# Shaping a nanobody against a Moorella rhodanese domain protein

The target was a rhodanese domain-containing protein from Moorella, possibly a single domain of it: MEPAKVMEILEQITSQRIYIEADELDELLQNGPCANMVILDIRNAEAFQAVRIRYSWNLPWDQIGVALKSIPQDKTLLLVCNTGQRASLIGSLLTLLGYRIAILHGGINEYIDLNGAFLERSPVRKLA

The starting binder was a 112-residue nanobody: EVQLVESGGGLVQAGGSLRLSCVASGITLSDYQLAWYRQPPGNERDWVATIGFGITQYADSVKGRFTVSRDNAKNTLYLQMNSLEPEDTATYYCWDQYNLIWGQGTLVTVSS

Predicted complex (target, then binder):
């Protein structure tokens, strides 16, 4: 791959990168799911089932290739992982494939630490 | 409005098989990720399986024995349960984790 092509790719990734803070996510969700955004949690299924953000879908990062045809391209994909680091890596790949990407800054760990309003833990609550 | 209705539960002997169905209305299943959960008597609901976006996921306790699938033309989710054990006795629920909608549940009883 030519060095000039590498620079072109890096400019595409960095110019399109959006980060969303925990309090901004709470504002986006306070009236229900955001119609033009899909929250994709790229952690493994066990981590997702233990604690997750409301309205999110679980697509483990190592299975995203299988799911590519099913991932909506007409919406912004908010990627969630533990810290945001893997979400940034996977987000860069998806940006090159034409997806609009946002990253939850600090991942779900920071969202938990800040007591995010839309945290859901295991749905095994006893029903009233 | 979104509704999920489970069926296919019943009494089965250990080692037997059952297929559960979950009929959806108000959503198109091919656009959603849906899950099966189960609630053993006197216990909390446990995740069983998830399907959507071309992937399937299974809890370790059912992997290799249970298969989740869907029929988009019938807007129906299935759970094929093979090699059933008494520990699989539970009420089984469909779960739409996006719209936060549970089905009413279908009881599966596995006898020794």
């Amino acid at each position: 791959m030519e060095p000039a092509k590498v620079m072109e790719i890096l400019e595409q990734i960095t110019s399109q990168r959006i980060y969303i803070e925990a309090d901004e996510l709470d504002e986006l969700l306070q009236n229900g799911p955001c119609a033009n955004m899909v929250i994709l949690d790229i952690r493994n299924a066990e981590a997702f089932q233990a604690v997750r953000i409301r309205y999110s879908w679980n697509l483990p990062w190592d299975q995203i290739g299988v799911a590519l045809k099913s991932i909506p391209q007409d919406k912004t994909l908010l990627l969630v992982c533990n810290t945001g680091q893997r979400a940034s890596l996977i987000g860069s790949l998806l940006t090159l494939l034409g997806y609009r990407i946002a990253i939850l800054h600090g991942g779900i760990n920071e969202y938990i630490d800040l007591n995010g309003a839309f945290l859901e833990r295991s749905p095994v609550r006893k029903l009233a | 409005e979104v509704q999920l209705v489970e069926s296919g539960g019943g009494l089965v002997q250990a080692g037997g098989s059952l297929r559960l169905s979950c009929v959806a209305s108000g959503i198109t299943l091919s656009d959603y990720q849906l899950a099966w959960y189960r609630q053993p008597p006197g216990n909390e609901r446990d995740w069983v399986a998830t399907i959507g976006f071309g992937i399937t996921q299974y809890a370790d306790s059912v992997k290799g024995r249970f298969t989740v699938s869907r029929d988009n033309a019938k807007n129906t989710l299935y759970l094929q349960m093979n090699s059933l054990e008494p520990e699989d006795t539970a009420t089984y629920y469909c779960w739409d984790q996006y719209n936060l909608i549970w089905g009413q549940g279908t009881l599966v009883t596995v006898s020794s």

The site centred on a target strand carrying Trp57, Asn58 and Leu59. Around it lay helical patches at Ala45 to Gln49 and Gln63 to Ser70, and loops bearing Pro33, Arg54 and Tyr55. Numbering runs sequentially along each chain, without an antibody scheme. All structures and effects of mutations came from computational prediction, and none was measured.

## CDR2 and the neighbouring loops

The first candidate had methionine in place of the binder's Gly54, which grazed the target's Val66 and Ser70. Predicted binding diminished sharply, and no reliable pose emerged. Glycine has no side chain and permits unusual backbone turns, so CDR2 may have needed its smallness or its flexibility.

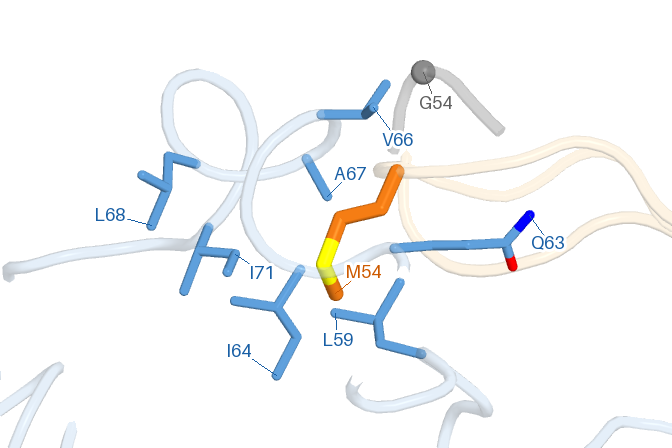
Methionine in place of Gly54, overlaid on the earlier pose near target Val66 and Ala67, with old side chains gray, new ones orange and target residues blue. The close-ups each come from a single predicted structure, whose polar contacts are dashed; the discussion ignores those that don't recur across predictions.

The next combined glutamine in place of Phe53, glutamate in place of Gly54 and phenylalanine in place of CDR3's Tyr98. Phe53 had rested on target Trp57, Leu59 and Ser70, and Tyr98 on target Pro33, Tyr55 and Trp57. The set was predicted to diminish binding greatly. Its placement was uncertain, though polar groups beside a largely hydrophobic patch were a plausible cause.

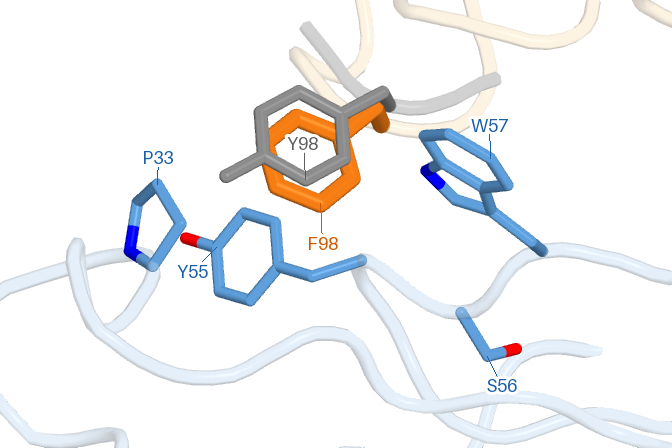
Phenylalanine in place of Tyr98, with target Pro33, Tyr55 and Trp57.

Glutamate in place of Gly54 was then paired with tryptophan in place of Tyr98 and isoleucine in place of CDR1's Asp31, which only brushed target Trp57. Modelled binding again diminished steeply, without a dependable pose. Losing the glycine could have been enough, but the mutations were not separated.

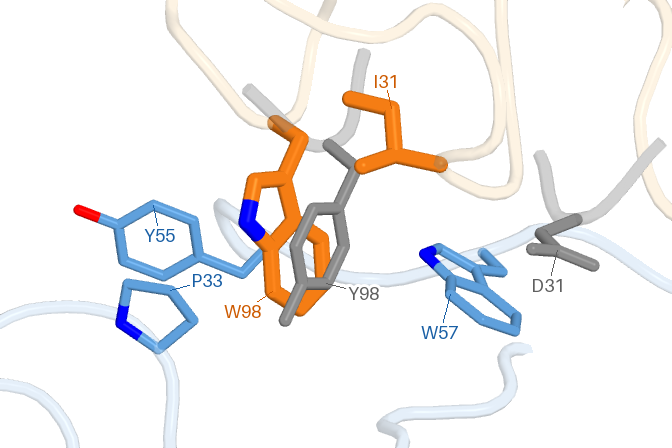
Tryptophan in place of Tyr98 and isoleucine in place of Asp31, with target Pro33, Tyr55 and Trp57.

Another candidate altered the residues facing target Trp57 and Ser70 with tyrosine in place of Phe53, isoleucine in place of Gly54 and phenylalanine in place of Tyr98. Binding was predicted to diminish heavily. The binder shifted: Tyr53 met target Val38, Trp57 and Pro72, Ile54 lay against target Leu59, Ser70 and Ile71, and Phe98 made a backbone hydrogen bond to target Arg54. Binder Gln33 lost its hydrogen bond to target Asn58, suggesting that added bulk had pushed the loops out of register.

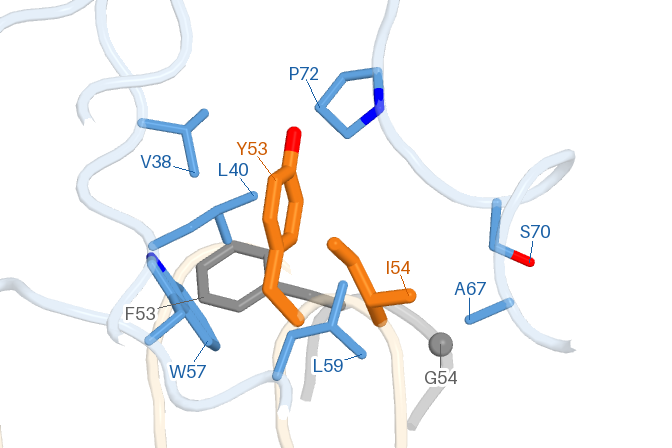
Tyrosine in place of Phe53 and isoleucine in place of Gly54, with the old binder overlaid on the new pose near target Trp57, Leu59 and Ser70.

Tyrosine in place of Phe53 next came with histidine in place of Ile55 and serine in place of Gln97. Ile55 had touched target Leu59, Gln63 and Val66, and Gln97 had touched target Phe48. The prediction was for greatly diminished binding. No trustworthy pose resulted, although weaker nonpolar packing may have contributed.

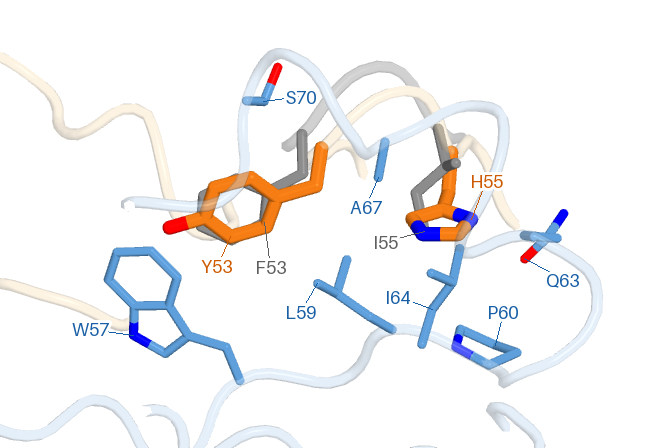
Tyrosine in place of Phe53 and histidine in place of Ile55, overlaid on the earlier pose near target Trp57, Leu59 and Gln63.

A further candidate joined tyrosine in place of Phe53 to glutamine in place of Tyr98 and isoleucine in place of Leu100, which leaned on target Arg54. These too were predicted to diminish binding severely, leaving the pose unresolved. Tyr53 recurred in these setbacks, so its hydroxyl may have fitted poorly, but it was never tested alone.

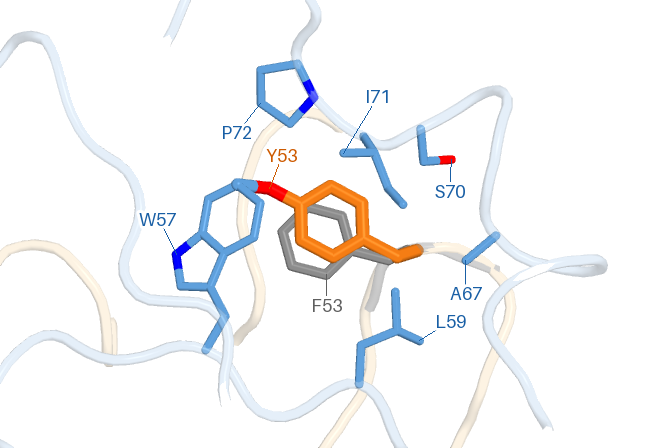
Tyrosine in place of Phe53, with target Trp57, Leu59 and Ser70.

Asparagine was then put in place of the binder's Gln57, which touched target Ala45 and hydrogen-bonded to target Asn58. This was predicted to boost binding, and the candidate became the running best. Asn57 kept the Ala45 contact but bonded to target Gln63 instead, while binder Thr50 gained a hydrogen bond to target Gln49. The shorter amide probably suited the spacing better.

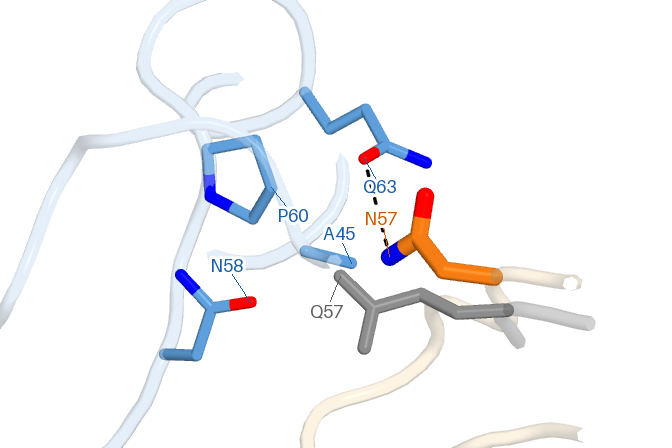
Asparagine in place of Gln57, with target Ala45, Asn58 and Gln63.

## The loops around target Phe48, Arg54 and Trp57

With Asn57 carried forward, tyrosine was tried in place of Leu100, the neighbour of target Arg54. Predicted binding diminished. Tyr100 kept that contact and hydrogen-bonded to target Glu120, but binder Thr50 lost its bond to target Gln49 and binder Tyr98 left target Tyr55. In this setting, the new bond apparently did not repay the disturbance.

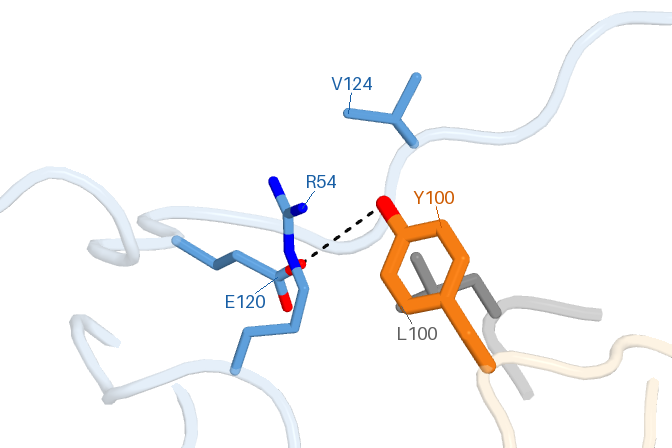
Tyrosine in place of Leu100, with target Arg54 and Glu120.

The following candidate had arginine in place of CDR1's Tyr32, whose ring lay against target Trp57. The mutation was predicted to diminish binding. Arg32 found no lasting partner, presumably because a flexible, charged chain could not reproduce the ring's packing.

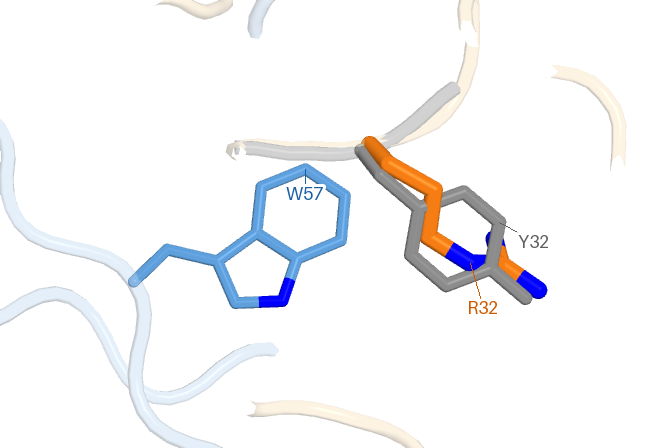
Arginine in place of Tyr32, with target Trp57.

Methionine in place of Phe53, threonine in place of Asn57 and asparagine in place of Tyr98 came together. The old rings had flanked target Trp57, and Asn57 had bonded to target Gln63. Computed binding diminished by a wide margin. Met53 touched target Trp57, Ile71 and Pro72 but not Leu59, Thr57 lacked the Gln63 bond, and Asn98 merely skimmed Trp57. Any of these losses could have mattered.

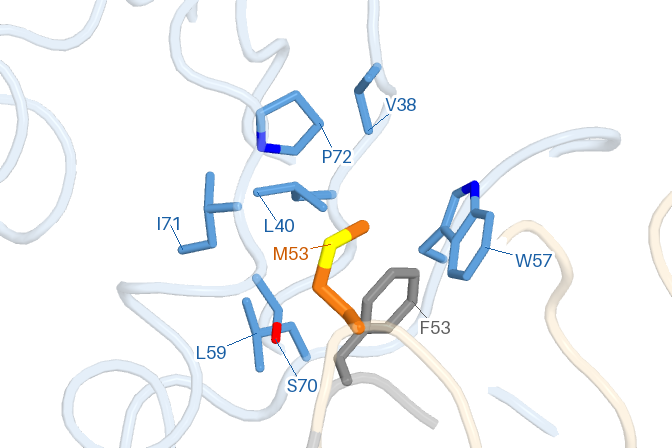
Methionine in place of Phe53, with target Trp57, Leu59, Ile71 and Pro72.

Next came tyrosine in place of Gln97, the CDR3 residue resting on target Phe48. A boost in binding was predicted, making this the running best. Tyr97 packed against target Phe48 and Arg52 and hydrogen-bonded to target Gln49. A broad ring with a polar tip seemed to suit this mixed surface, even though the binder's Thr50 lost its bond to Gln49 and its Tyr98 left target Tyr55.

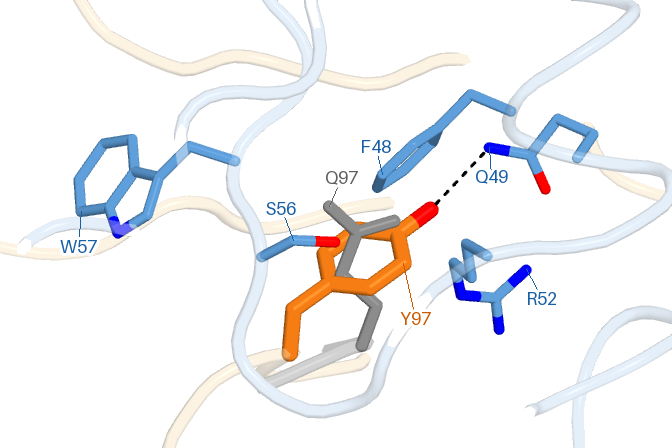
Tyrosine in place of Gln97, with target Phe48, Gln49 and Arg52.

On that background, phenylalanine in place of Tyr97 accompanied threonine in place of Asp31 and valine in place of Gly52, both of which had lightly touched target Trp57. Together they were predicted to diminish binding. Val52 packed against Trp57, Thr31 made no stable contact, and Phe97 kept the ring contacts but could not bond to target Gln49. The missing hydroxyl was a likely contributor, though it was not isolated.

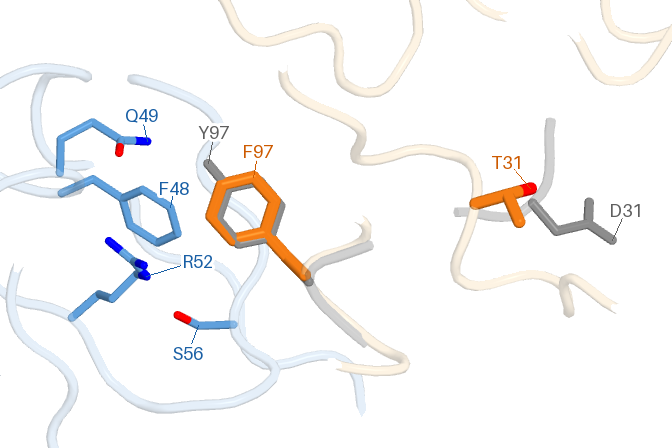
Phenylalanine in place of Tyr97 and threonine in place of Asp31, with target Phe48, Gln49 and Arg52.

Methionine was then tested in place of CDR1's Gln33, which touched target Trp57 and hydrogen-bonded to the backbone of target Ser56 and Asn58. Predicted binding diminished drastically. Met33 still touched Trp57, but the binder adopted a different pose. Methionine resembles glutamine in length but lacks its amide, so the backbone bonds had probably fixed the binder's orientation.

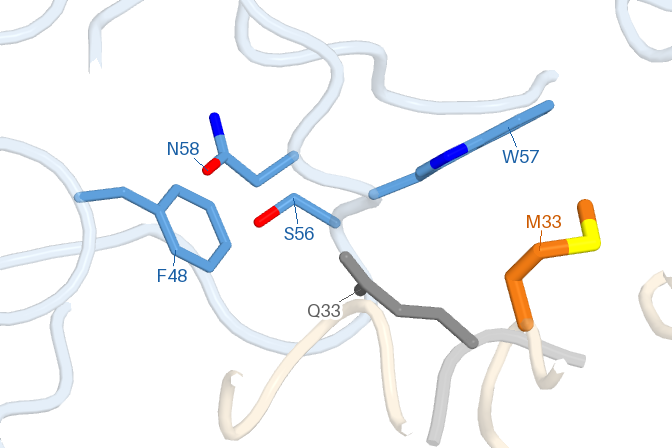
Methionine in place of Gln33, with target Ser56, Trp57 and Asn58.

Another candidate combined lysine in place of Asp31, phenylalanine in place of Tyr98 and tyrosine in place of Leu100. In the running best, these residues had respectively grazed target Trp57, touched target Pro33, and lain against target Arg54 and Tyr55. The combination was predicted to boost binding and became the running best. Lys31 remained peripheral, Phe98 added packing on Trp57, and Tyr100 added a hydrogen bond to target Glu120. No single mutation could be credited. Tyr100 had fared poorly before, so its value probably depended on the changed neighbours at binder positions 97 and 98.

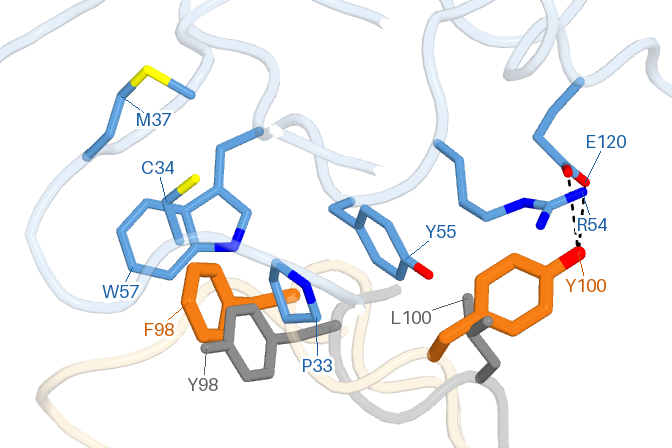
Tyrosine in place of Leu100 and phenylalanine in place of Tyr98, with target Pro33, Arg54, Tyr55, Trp57 and Glu120.

## Positions along CDR1 and CDR2

With those mutations retained, tyrosine was put in place of CDR2's Ala59, which had no regular target contact. Predicted binding was essentially unchanged, and the running best stood. Tyr59 found no steady partner either, which likely explained the indifference.

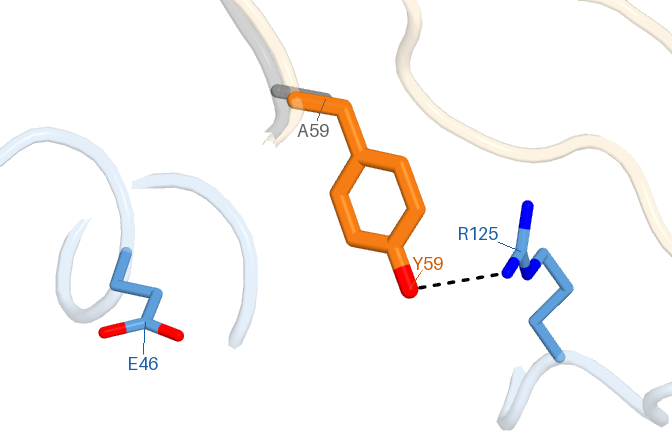
Tyrosine in place of Ala59, with target Glu46 and Arg125.

Tryptophan in place of Lys31 enlarged a residue that only skirted target Trp57. It was predicted to diminish binding. Trp31 packed against target Trp57, Pro72 and Lys75, so the added contacts did not explain the result.

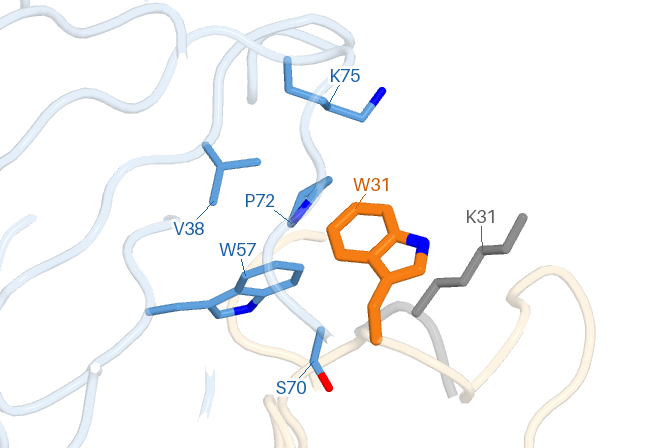
Tryptophan in place of Lys31, with target Trp57, Pro72 and Lys75.

A candidate with isoleucine in place of CDR1's Thr28 changed a residue lying clear of the target. Modelled binding stayed about level, and the mutation was not kept. Ile28 also stood apart, apparently with nothing to pack against.

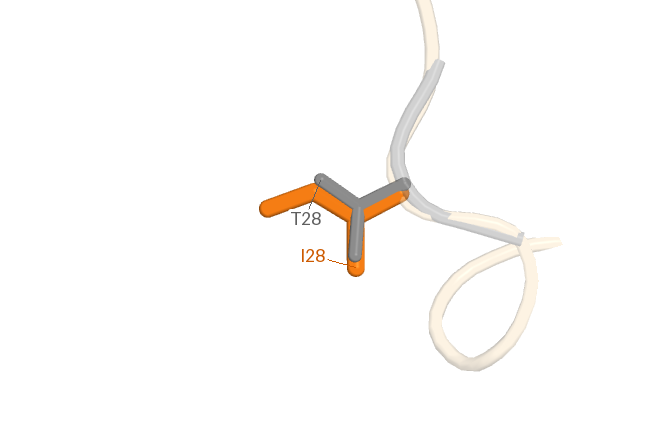
Isoleucine in place of Thr28, with no target residue near enough to be drawn.

Histidine in place of Tyr32, leucine in place of Gln33 and valine in place of Ile55 were then combined. The old residues had respectively touched target Trp57, bonded to the backbone of target Asn58, and rested on target Gln63 and Val66. Binding was predicted to diminish sharply, and no credible pose formed. Losing the Gln33 amide may have sufficed, as with methionine, though the other mutations could have contributed.

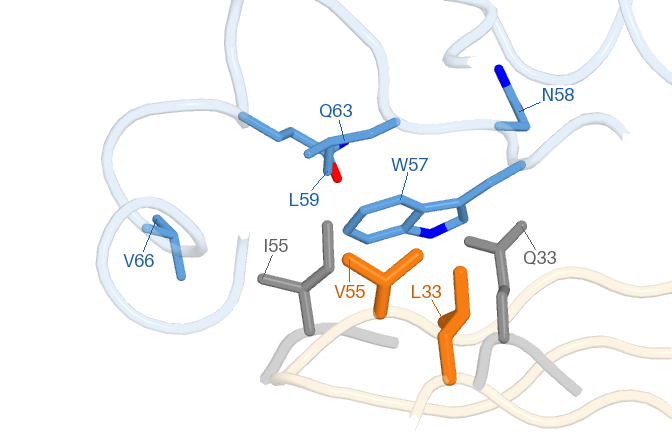
Valine in place of Ile55 and leucine in place of Gln33, with target Trp57, Asn58, Gln63 and Val66.

## The assembled interface

The best design overall carried Lys31, Asn57, Tyr97, Phe98 and Tyr100. It had a confidently modelled interface and was predicted to bind far better than the starting nanobody.

Its sequence was: EVQLVESGGGLVQAGGSLRLSCVASGITLSKYQLAWYRQPPGNERDWVATIGFGITNYADSVKGRFTVSRDNAKNTLYLQMNSLEPEDTATYYCWDYFNYIWGQGTLVTVSS

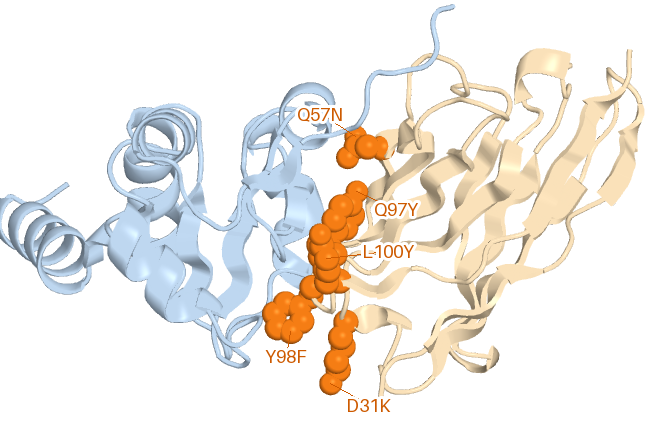
The final complex, with the target pale blue, the binder pale orange and side chains that differ from the start as orange spheres.

The predictions favored surrounding target Trp57 with aromatic rings, supplied by binder Tyr32, Phe53, Tyr97 and Phe98. Phe53 also covered the hydrophobic patch of target Leu40, Leu59, Ala67 and Ile71, while binder Ile55 rested on target Val66, although neither was mutated alone. In the framework, binder Tyr37 and Trp47 engaged target Gln49.

Among polar contacts, the predictions favored glutamine at binder position 33 for the target's Asn58 backbone, asparagine at 57 for target Gln63, and tyrosine at 97 for target Gln49. Tyrosine at 100, reaching target Glu120, was favored only alongside other mutations. They disfavored side chains in place of the binder's Gly54, nonpolar replacements for its Gln33, arginine at 32 and tryptophan at 31, and gave no reward for added bulk at 28 or 59.